Researcher: The target is a bacterial transposase, with this sequence: MKITRCKLNKKTQRKLVEFFIAEVTARTAADLLGIQPNSAALFYRKIRQVIMYHLDQDAIDVFEGQIELDESYFGGVRKGKRGRGAAGKVAVFGMLKRGGKVYVKIFPDTKTATLMPLITRKIAPDSIVYTDSYRSSYNAIDVSDFSHHRINHSEKFVEDKNHINGVENFWNQAKRVLRKYNGIDRNAFILFIKECEFRFNYGSPKQQLKTLLIWTGI

The starting minibinder is: MKFDFSKYNSRDILKIFVFYTQVKAYEGPITEEELEEMFQEFKEYFNMTEKEFQEFKKDFYEFLKKNQ

Predicted complex (target, then binder):
């Protein structure tokens, strides 16, 4: 998916991609470029749509090796008039290859029947899988082809490789960013969480710029 | 034709500066001369006072320490 049907010239579009990567607000970007604030905000949303499209295309790859699994709940997301309580929260599943990329997906819940089809499809057999010891939704992993390692958070140290620090680091970064967007519509929320995935996975700002210019067609 | 630095969130301007230093540094370390050229370009473009400019430099070096 490329950015099309945009009245902004290519030079302005390039600058908006740069400002997006720099995490500059759309309002500041609009002021600096002499364009309407809504035009900059719309363009940022188009960048997020392009990101989500290409991340979903890349999601056909199977993870292998040492994989961390976890889920997190994000509050403050609106569903119509409210977003409070368990019914208003968004469940996000995260899967991280150590030394590699994270993959995130929104689910209606984090029950075994919901998660296991993805886990089985996306993770190669005989992979080493690390999960939180208190999550019953991962019990089915114990009877799978994976080497399942549960994390006991009552311990004060990381012991060897038995941890989920990578995916927890991602959650911390995502929650810090998403707290700034209080009241996000559920459909917009997926765009922001996929932006977090992109920033986590695609290296330095130079690499992110190169990738986004290819993906957007700018 | 120049912008007024005081009308912007200084953190957004710093983010833009940091981004361009990171892009430039991707293929090798930025020389001290190159970094100073970038500082002078931003000072002129945003019409920074000398006080604003020195604070901007201080904020950049604090960013570098924090991210080492």
């Amino acid at each position: 998916m490329k950015i099309t049907r945009c009245k902004l010239n290519k030079k302005t579009q390039r600058k908006l991609v740069e400002f997006f990567i720099a995490e500059v607000t759309a309002r500041t970007a609009a002021d600096l470029l002499g364009i309407q604030p809504n035009s900059a905000a719309l363009f940022y949303r188009k960048i997020r749509q392009v990101i989500m499209y290409h991340l979903d295309q890349d999601a056909i790859d199977v993870f292998e090796g040492q994989i961390e699994l976890d889920e997190s709940y994000f509050g403050g997301v609106r569903k119509g008039k409210r977003g409070r309580g368990a019914a208003g929260k968004v469940a996000v599943f995260g899967m991280l290859k150590r030394g590699g990329k994270v993959y995130v997906k929104i689910f209606p819940d984090t029950k075994t029947a919901t998660l296991m089809p993805l886990i089985t499809r996306k993770i190669a057999p005989d992979s080493i899988v690390y999960t939180d010891s208190y999550r019953s939704s991962y019990n089915a992993i114990d009877v799978s082809d994976f080497s399942h390692h549960r994390i006991n958070h009552s311990e004060k140290f990381v012991e060897d490789k038995n941890h989920i620090n990578g995916v927890e680091n991602f959650w911390n970064q995502a929650k810090r960013v998403l707290r700034k967007y209080n009241g996000i519509d559920r459909n917009a929320f997926i765009l922001f969480i996929k932006e977090c995935e992109f920033r986590f996975n695609y290296g330095s700002p130079k690499q992110q710029l190169k990738t986004l210019l290819i993906w957007t067609g700018i | 034709m120049k912008f007024d630095f005081s009308k912007y969130n200084s953190r957004d301007i710093l983010k833009i500066f940091v981004f361009y230093t990171q892009v430039k540094a991707y293929e090798g370390p930025i020389t001290e001369e190159e970094l100073e050229e970038m500082f002078q370009e931003f000072k002129e473009y945003f019409n920074m006072t000398e006080k604003e400019f020195q604070e901007f430099k201080k904020d950049f070096y604090e960013f570098l320490k924090k991210n080492q």

Modeller: All structures and outcomes here are computed predictions, and none is confirmed by experiment.

Researcher: What happens with binder changes D12V and Q22F? D12, in the first helix, lies against target V24 and T28 and hydrogen-bonds to T25 and T28. Q22, in the same helix, touches target P205.

Modeller: The mutant scores far below the starting design, which remains our reference, the best design so far. It has no reliable placement on the target. Valine cannot make aspartate's side-chain hydrogen bonds, but either change could be responsible.

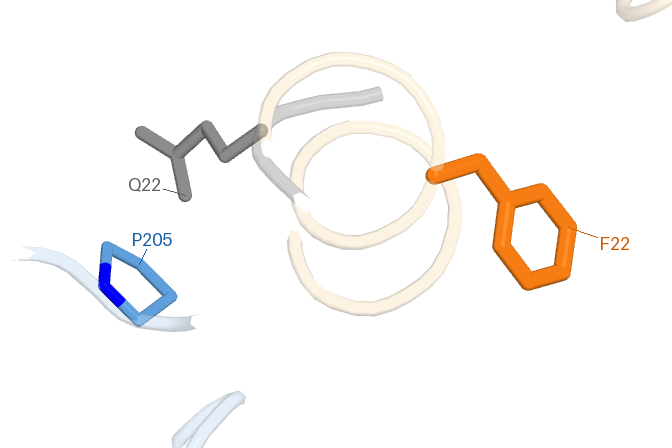
Q22F is overlaid on the reference pose near target P205, with the old side chain gray, the new one orange and the target blue. The close-ups each come from a single predicted structure, whose polar contacts are dashed; a bond that most other predictions lack is treated as absent in the text.

Researcher: How about Y8A with D12E? Loop residue Y8 rests on target D31 and L32, while D12 bonds to the two target threonines.

Modeller: That is a large predicted loss, with no dependable contacts to inspect. Glutamate keeps the charge but may reach too far, and alanine removes an aromatic surface. Their effects cannot be separated.

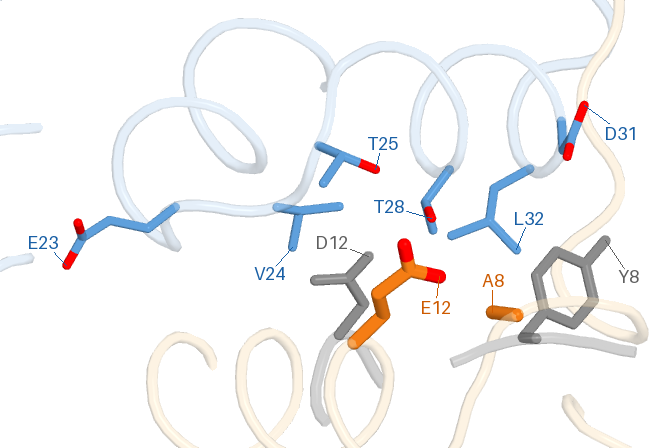
Y8A and D12E are overlaid on the reference pose beside target T25, T28, D31 and L32.

Researcher: And D12V with P29G? Unlike D12, loop residue P29 has no steady target contact.

Modeller: Predicted binding is greatly reduced, and the binder's position is uncertain. Losing D12's hydrogen bonds is a plausible cause, though glycine could also loosen the loop.

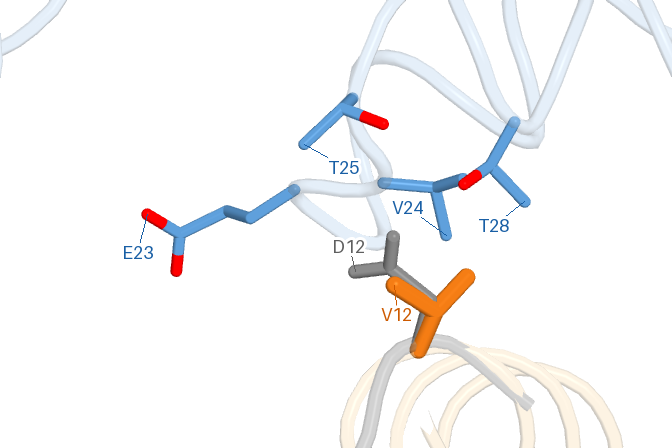
D12V is overlaid near target V24, T25 and T28.

Researcher: What do D12Y and Q22D do at the contacts with the target's threonines and P205?

Modeller: This pair ranks far lower, without a trustworthy bound arrangement. Tyrosine may be too bulky beside the threonines, and aspartate may be poorly suited to the proline's nonpolar ring.

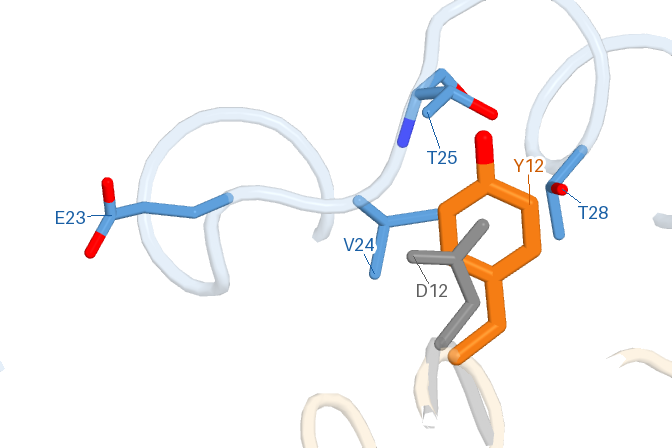
D12Y is superimposed beside target E23, V24, T25 and T28.

Researcher: What about N9P and I16L? Loop residue N9 has no steady partner, and I16, in the first helix, sits against target F19 and V24.

Modeller: These are expected to enhance affinity, and the mutant becomes the reference. L16 keeps both hydrophobic partners, while P9 grazes target T28. Binder Y8 now reaches target T28, and D12 adds packing against target T25 and a hydrogen bond to its backbone. Binder K15 loses its bond to the backbone of target E23, and binder Y20 stops packing against target E18. Proline may steady the loop, or leucine may seat the helix better; neither is tested alone.

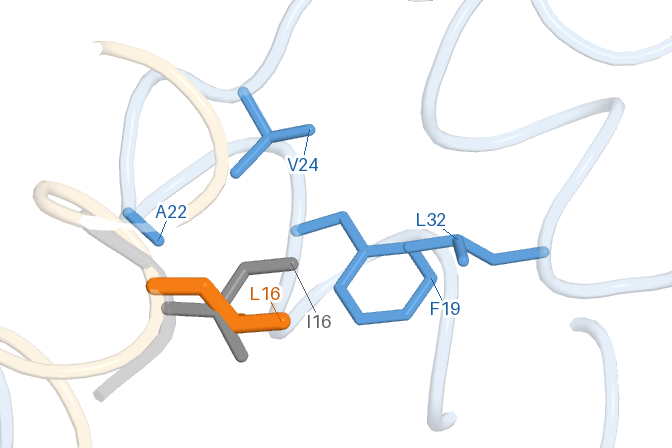
I16L is shown with target F19, A22, V24 and L32.

Researcher: On that background, how do F3Y and D12M fare? Loop residue F3 touches target L32, and D12 bonds to target T25 and T28.

Modeller: They bring a large predicted loss and leave the docking unresolved. Methionine cannot replace those polar bonds, which probably matters, although tyrosine's added hydroxyl could contribute.

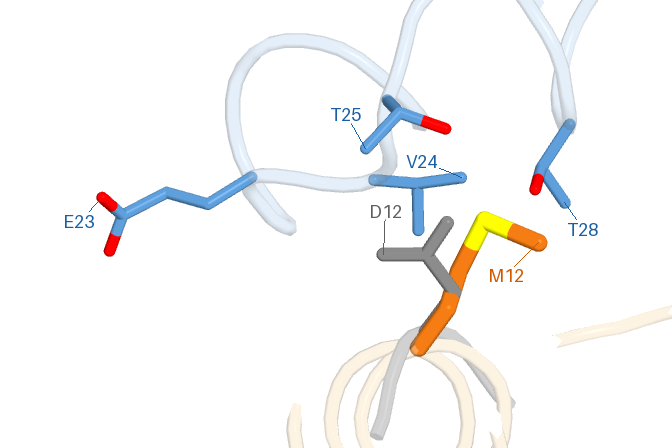
D12M is laid onto the reference pose by target V24, T25 and T28.

Researcher: What does Q22M do alone, where glutamine touches target P205?

Modeller: It is expected to reduce affinity sharply, and no convincing complex emerges. Methionine would seem compatible with proline, so that contact does not explain the result. Glutamine's amide may matter in some less obvious way. The earlier losses involving position 22 therefore cannot be assigned to position 12 alone.

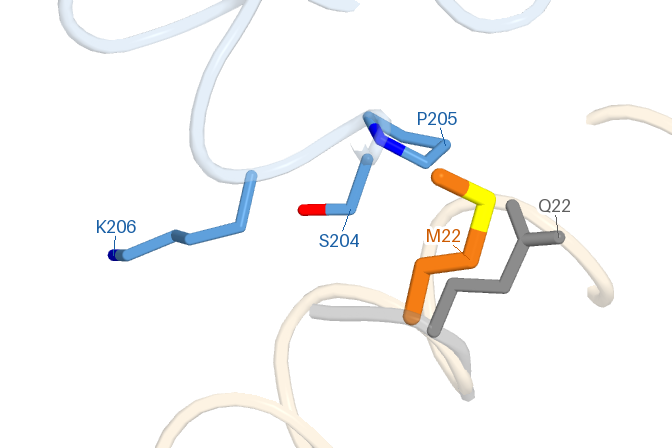
Q22M is overlaid near target S204, P205 and K206.

Researcher: Consider Y8R with D12G. Y8 now lies against target T28, D31 and L32 and hydrogen-bonds to D31, while D12 holds the threonines.

Modeller: The mutant scores far below the reference and cannot be placed reliably. Arginine could in principle pair with target D31, but losing both the ring and the aspartate side chain probably strips too much from this patch.

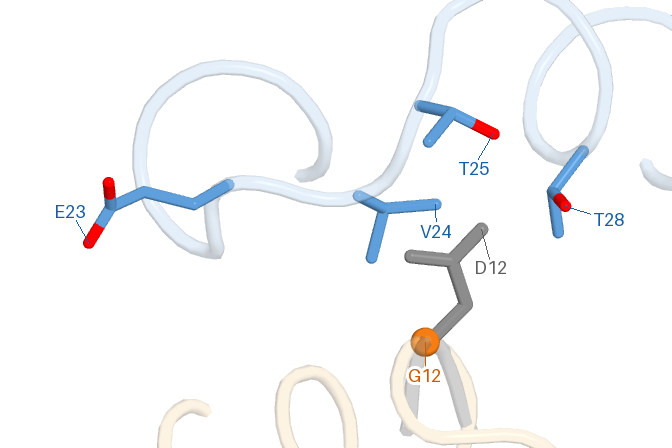
D12G is superimposed beside target V24, T25 and T28.

Researcher: And K7H with D12Y? Loop residue K7 has no steady contact, whereas D12 has its threonine bonds.

Modeller: Predicted binding drops steeply, with no settled pose. Both mutants carrying D12Y fare alike, which suggests the ring fits poorly, though each includes another change.

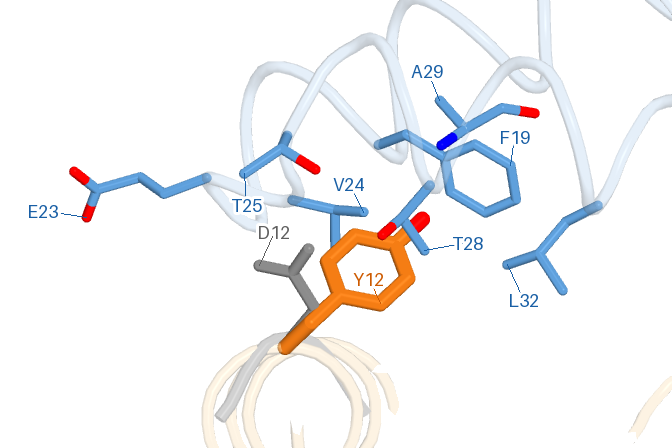
D12Y is overlaid among target F19, V24, T25, T28 and L32.

Researcher: What about F3H alone, at the contact with target L32?

Modeller: It is a predicted gain, so H3 joins the reference. Histidine still leans on target L32, and binder K7 now touches target D31. The smaller, more polar ring may let the loop settle more favorably.

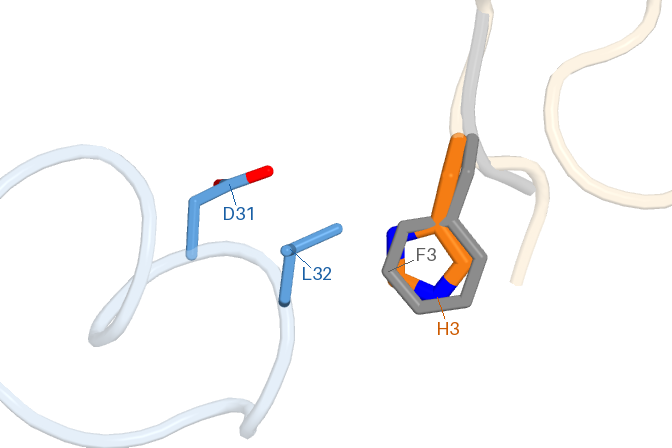
F3H is shown beside target D31 and L32.

Researcher: How do binder changes K15V and F46Y fare? K15, in the first helix, touches target E23 and lies near the like-charged target K180. F46, in the second helix, contacts target L32.

Modeller: Together they rank far lower, and their contacts are uncertain. Any relief of charge repulsion is apparently outweighed. Valine may lose the contact with target E23, or tyrosine's hydroxyl may sit badly near the leucine.

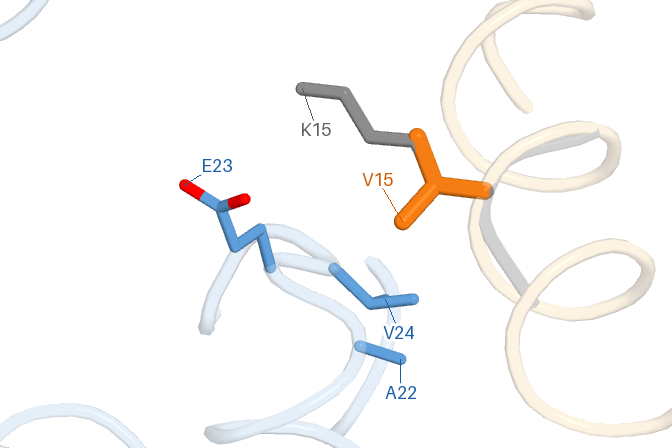
Binder K15V is overlaid near target A22, E23 and V24.

Researcher: What follows from H3I and D12V, replacing the ring against target L32 and the aspartate at the threonines?

Modeller: Affinity is expected to fall greatly, and the binder finds no clear position. Isoleucine seems a reasonable neighbor for leucine, so suspicion falls on D12V, without proof.

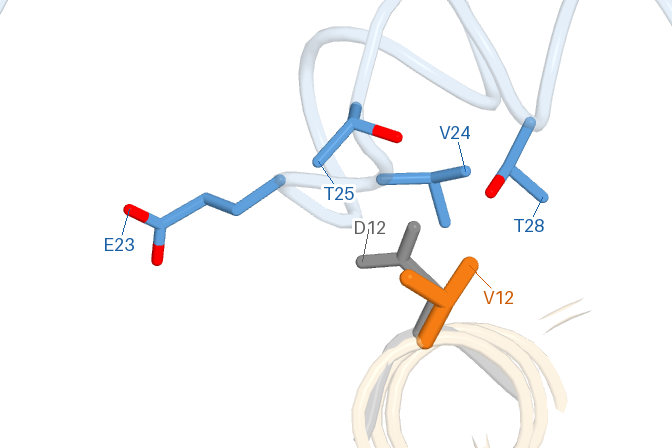
D12V is laid onto the reference pose beside target E23, V24, T25 and T28.

Researcher: And binder K15R with L16E? K15 touches target E23, and L16 rests on target F19 and V24.

Modeller: This mutant scores far below the reference, with no credible pose. Arginine preserves the charge, so the likelier cause is glutamate, whose charge would be costly to bury against hydrophobic residues.

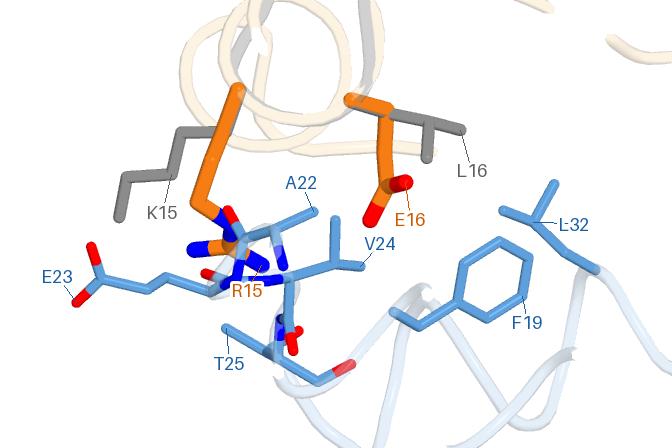
Binder K15R and L16E are overlaid near target F19, E23 and V24.

Researcher: What about V18I in the first helix and G28K in a loop? Neither original residue has a steady target contact.

Modeller: Predicted binding is improved, and both changes enter the reference. Neither new residue contacts the target steadily, so contacts do not explain the gain. An effect on the binder's own fold is possible.

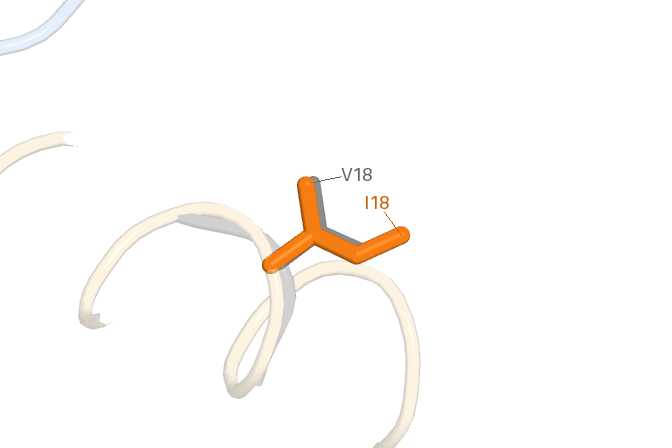
V18I is shown with no target residue close enough to draw.

Researcher: What does D12N do alone? D12 lies against target V24, T25 and T28, bonding to both threonine side chains and the T25 backbone.

Modeller: It ranks lower, though less drastically than the other mutants at this position. N12 keeps the backbone bond and its packing against target V24 and T28, but loses both side-chain bonds and the T25 packing. Asparagine is nearly the same size, so the site probably prefers a carboxylate, with two oxygens able to accept hydrogen bonds.

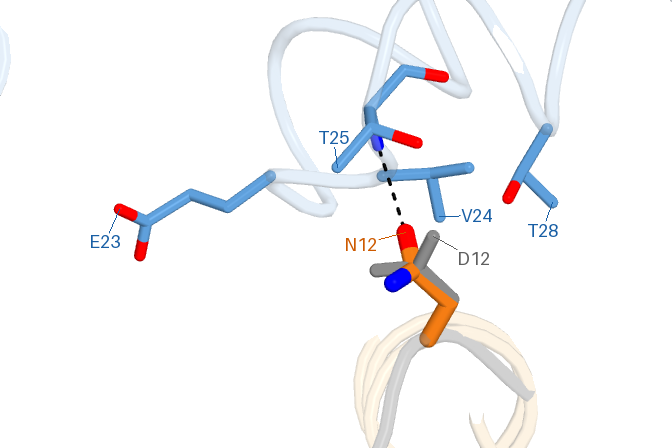
D12N is shown with target E23, V24, T25 and T28.

Researcher: And F46H, where phenylalanine meets target L32?

Modeller: The predicted loss is large. H46 only brushes target L32, although binder Y20 regains packing against target E18. This position seems to prefer a fully nonpolar ring, which would also fit the mutant containing F46Y.

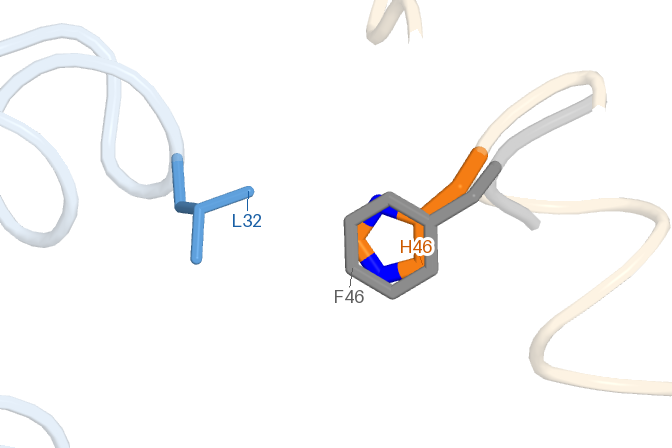
F46H is shown beside target L32.

Researcher: Which design ranks highest overall?

Modeller: The one carrying F3H, N9P, I16L, V18I and G28K. It scores far above the start and has a confidently predicted interface.

Its sequence is: MKHDFSKYPSRDILKLFIFYTQVKAYEKPITEEELEEMFQEFKEYFNMTEKEFQEFKKDFYEFLKKNQ

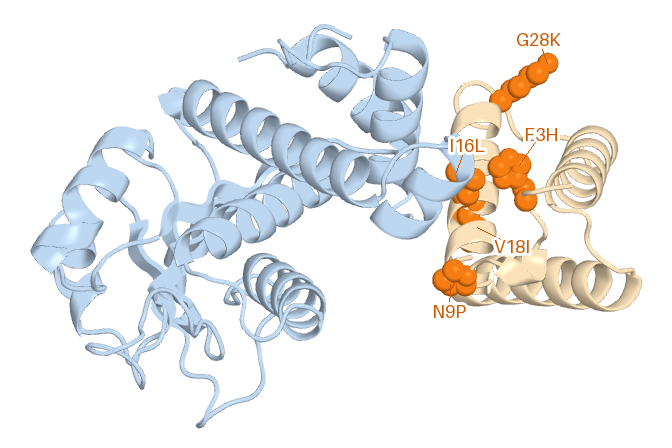
The final complex shows the target in pale blue and the binder in pale orange, with side chains that differ from the start as orange spheres.

Researcher: What does this target want from a binder?

Modeller: The predictions favor aspartate at binder position 12, hydrogen-bonded to target T25 and T28, and a hydrophobic residue such as leucine at 16, against target F19 and V24. Around target L32 they favor three binder rings: H3, Y8 and F46. Histidine is preferred at 3 but disfavored at 46, so sharing a partner does not mean sharing a requirement. Target D31 takes a hydrogen bond from binder Y8 and a salt bridge from binder K7.

Further along, the predictions favor keeping binder Q22 against target P205. Binder F19 contacts target E18, I21, A22 and P205, and binder Y20 bonds to target K15 and E18. Binder V23 and Y26 meet target K206, with Y26 also reaching Q207. Those four binder residues are never varied, so their preferences remain open.

The clearest things to avoid are replacing D12, methionine at 22 and histidine at 46. A charge at 16, losing the ring at 8 and replacing binder K15 beside target E23 also look unfavorable, though that evidence comes only from paired changes.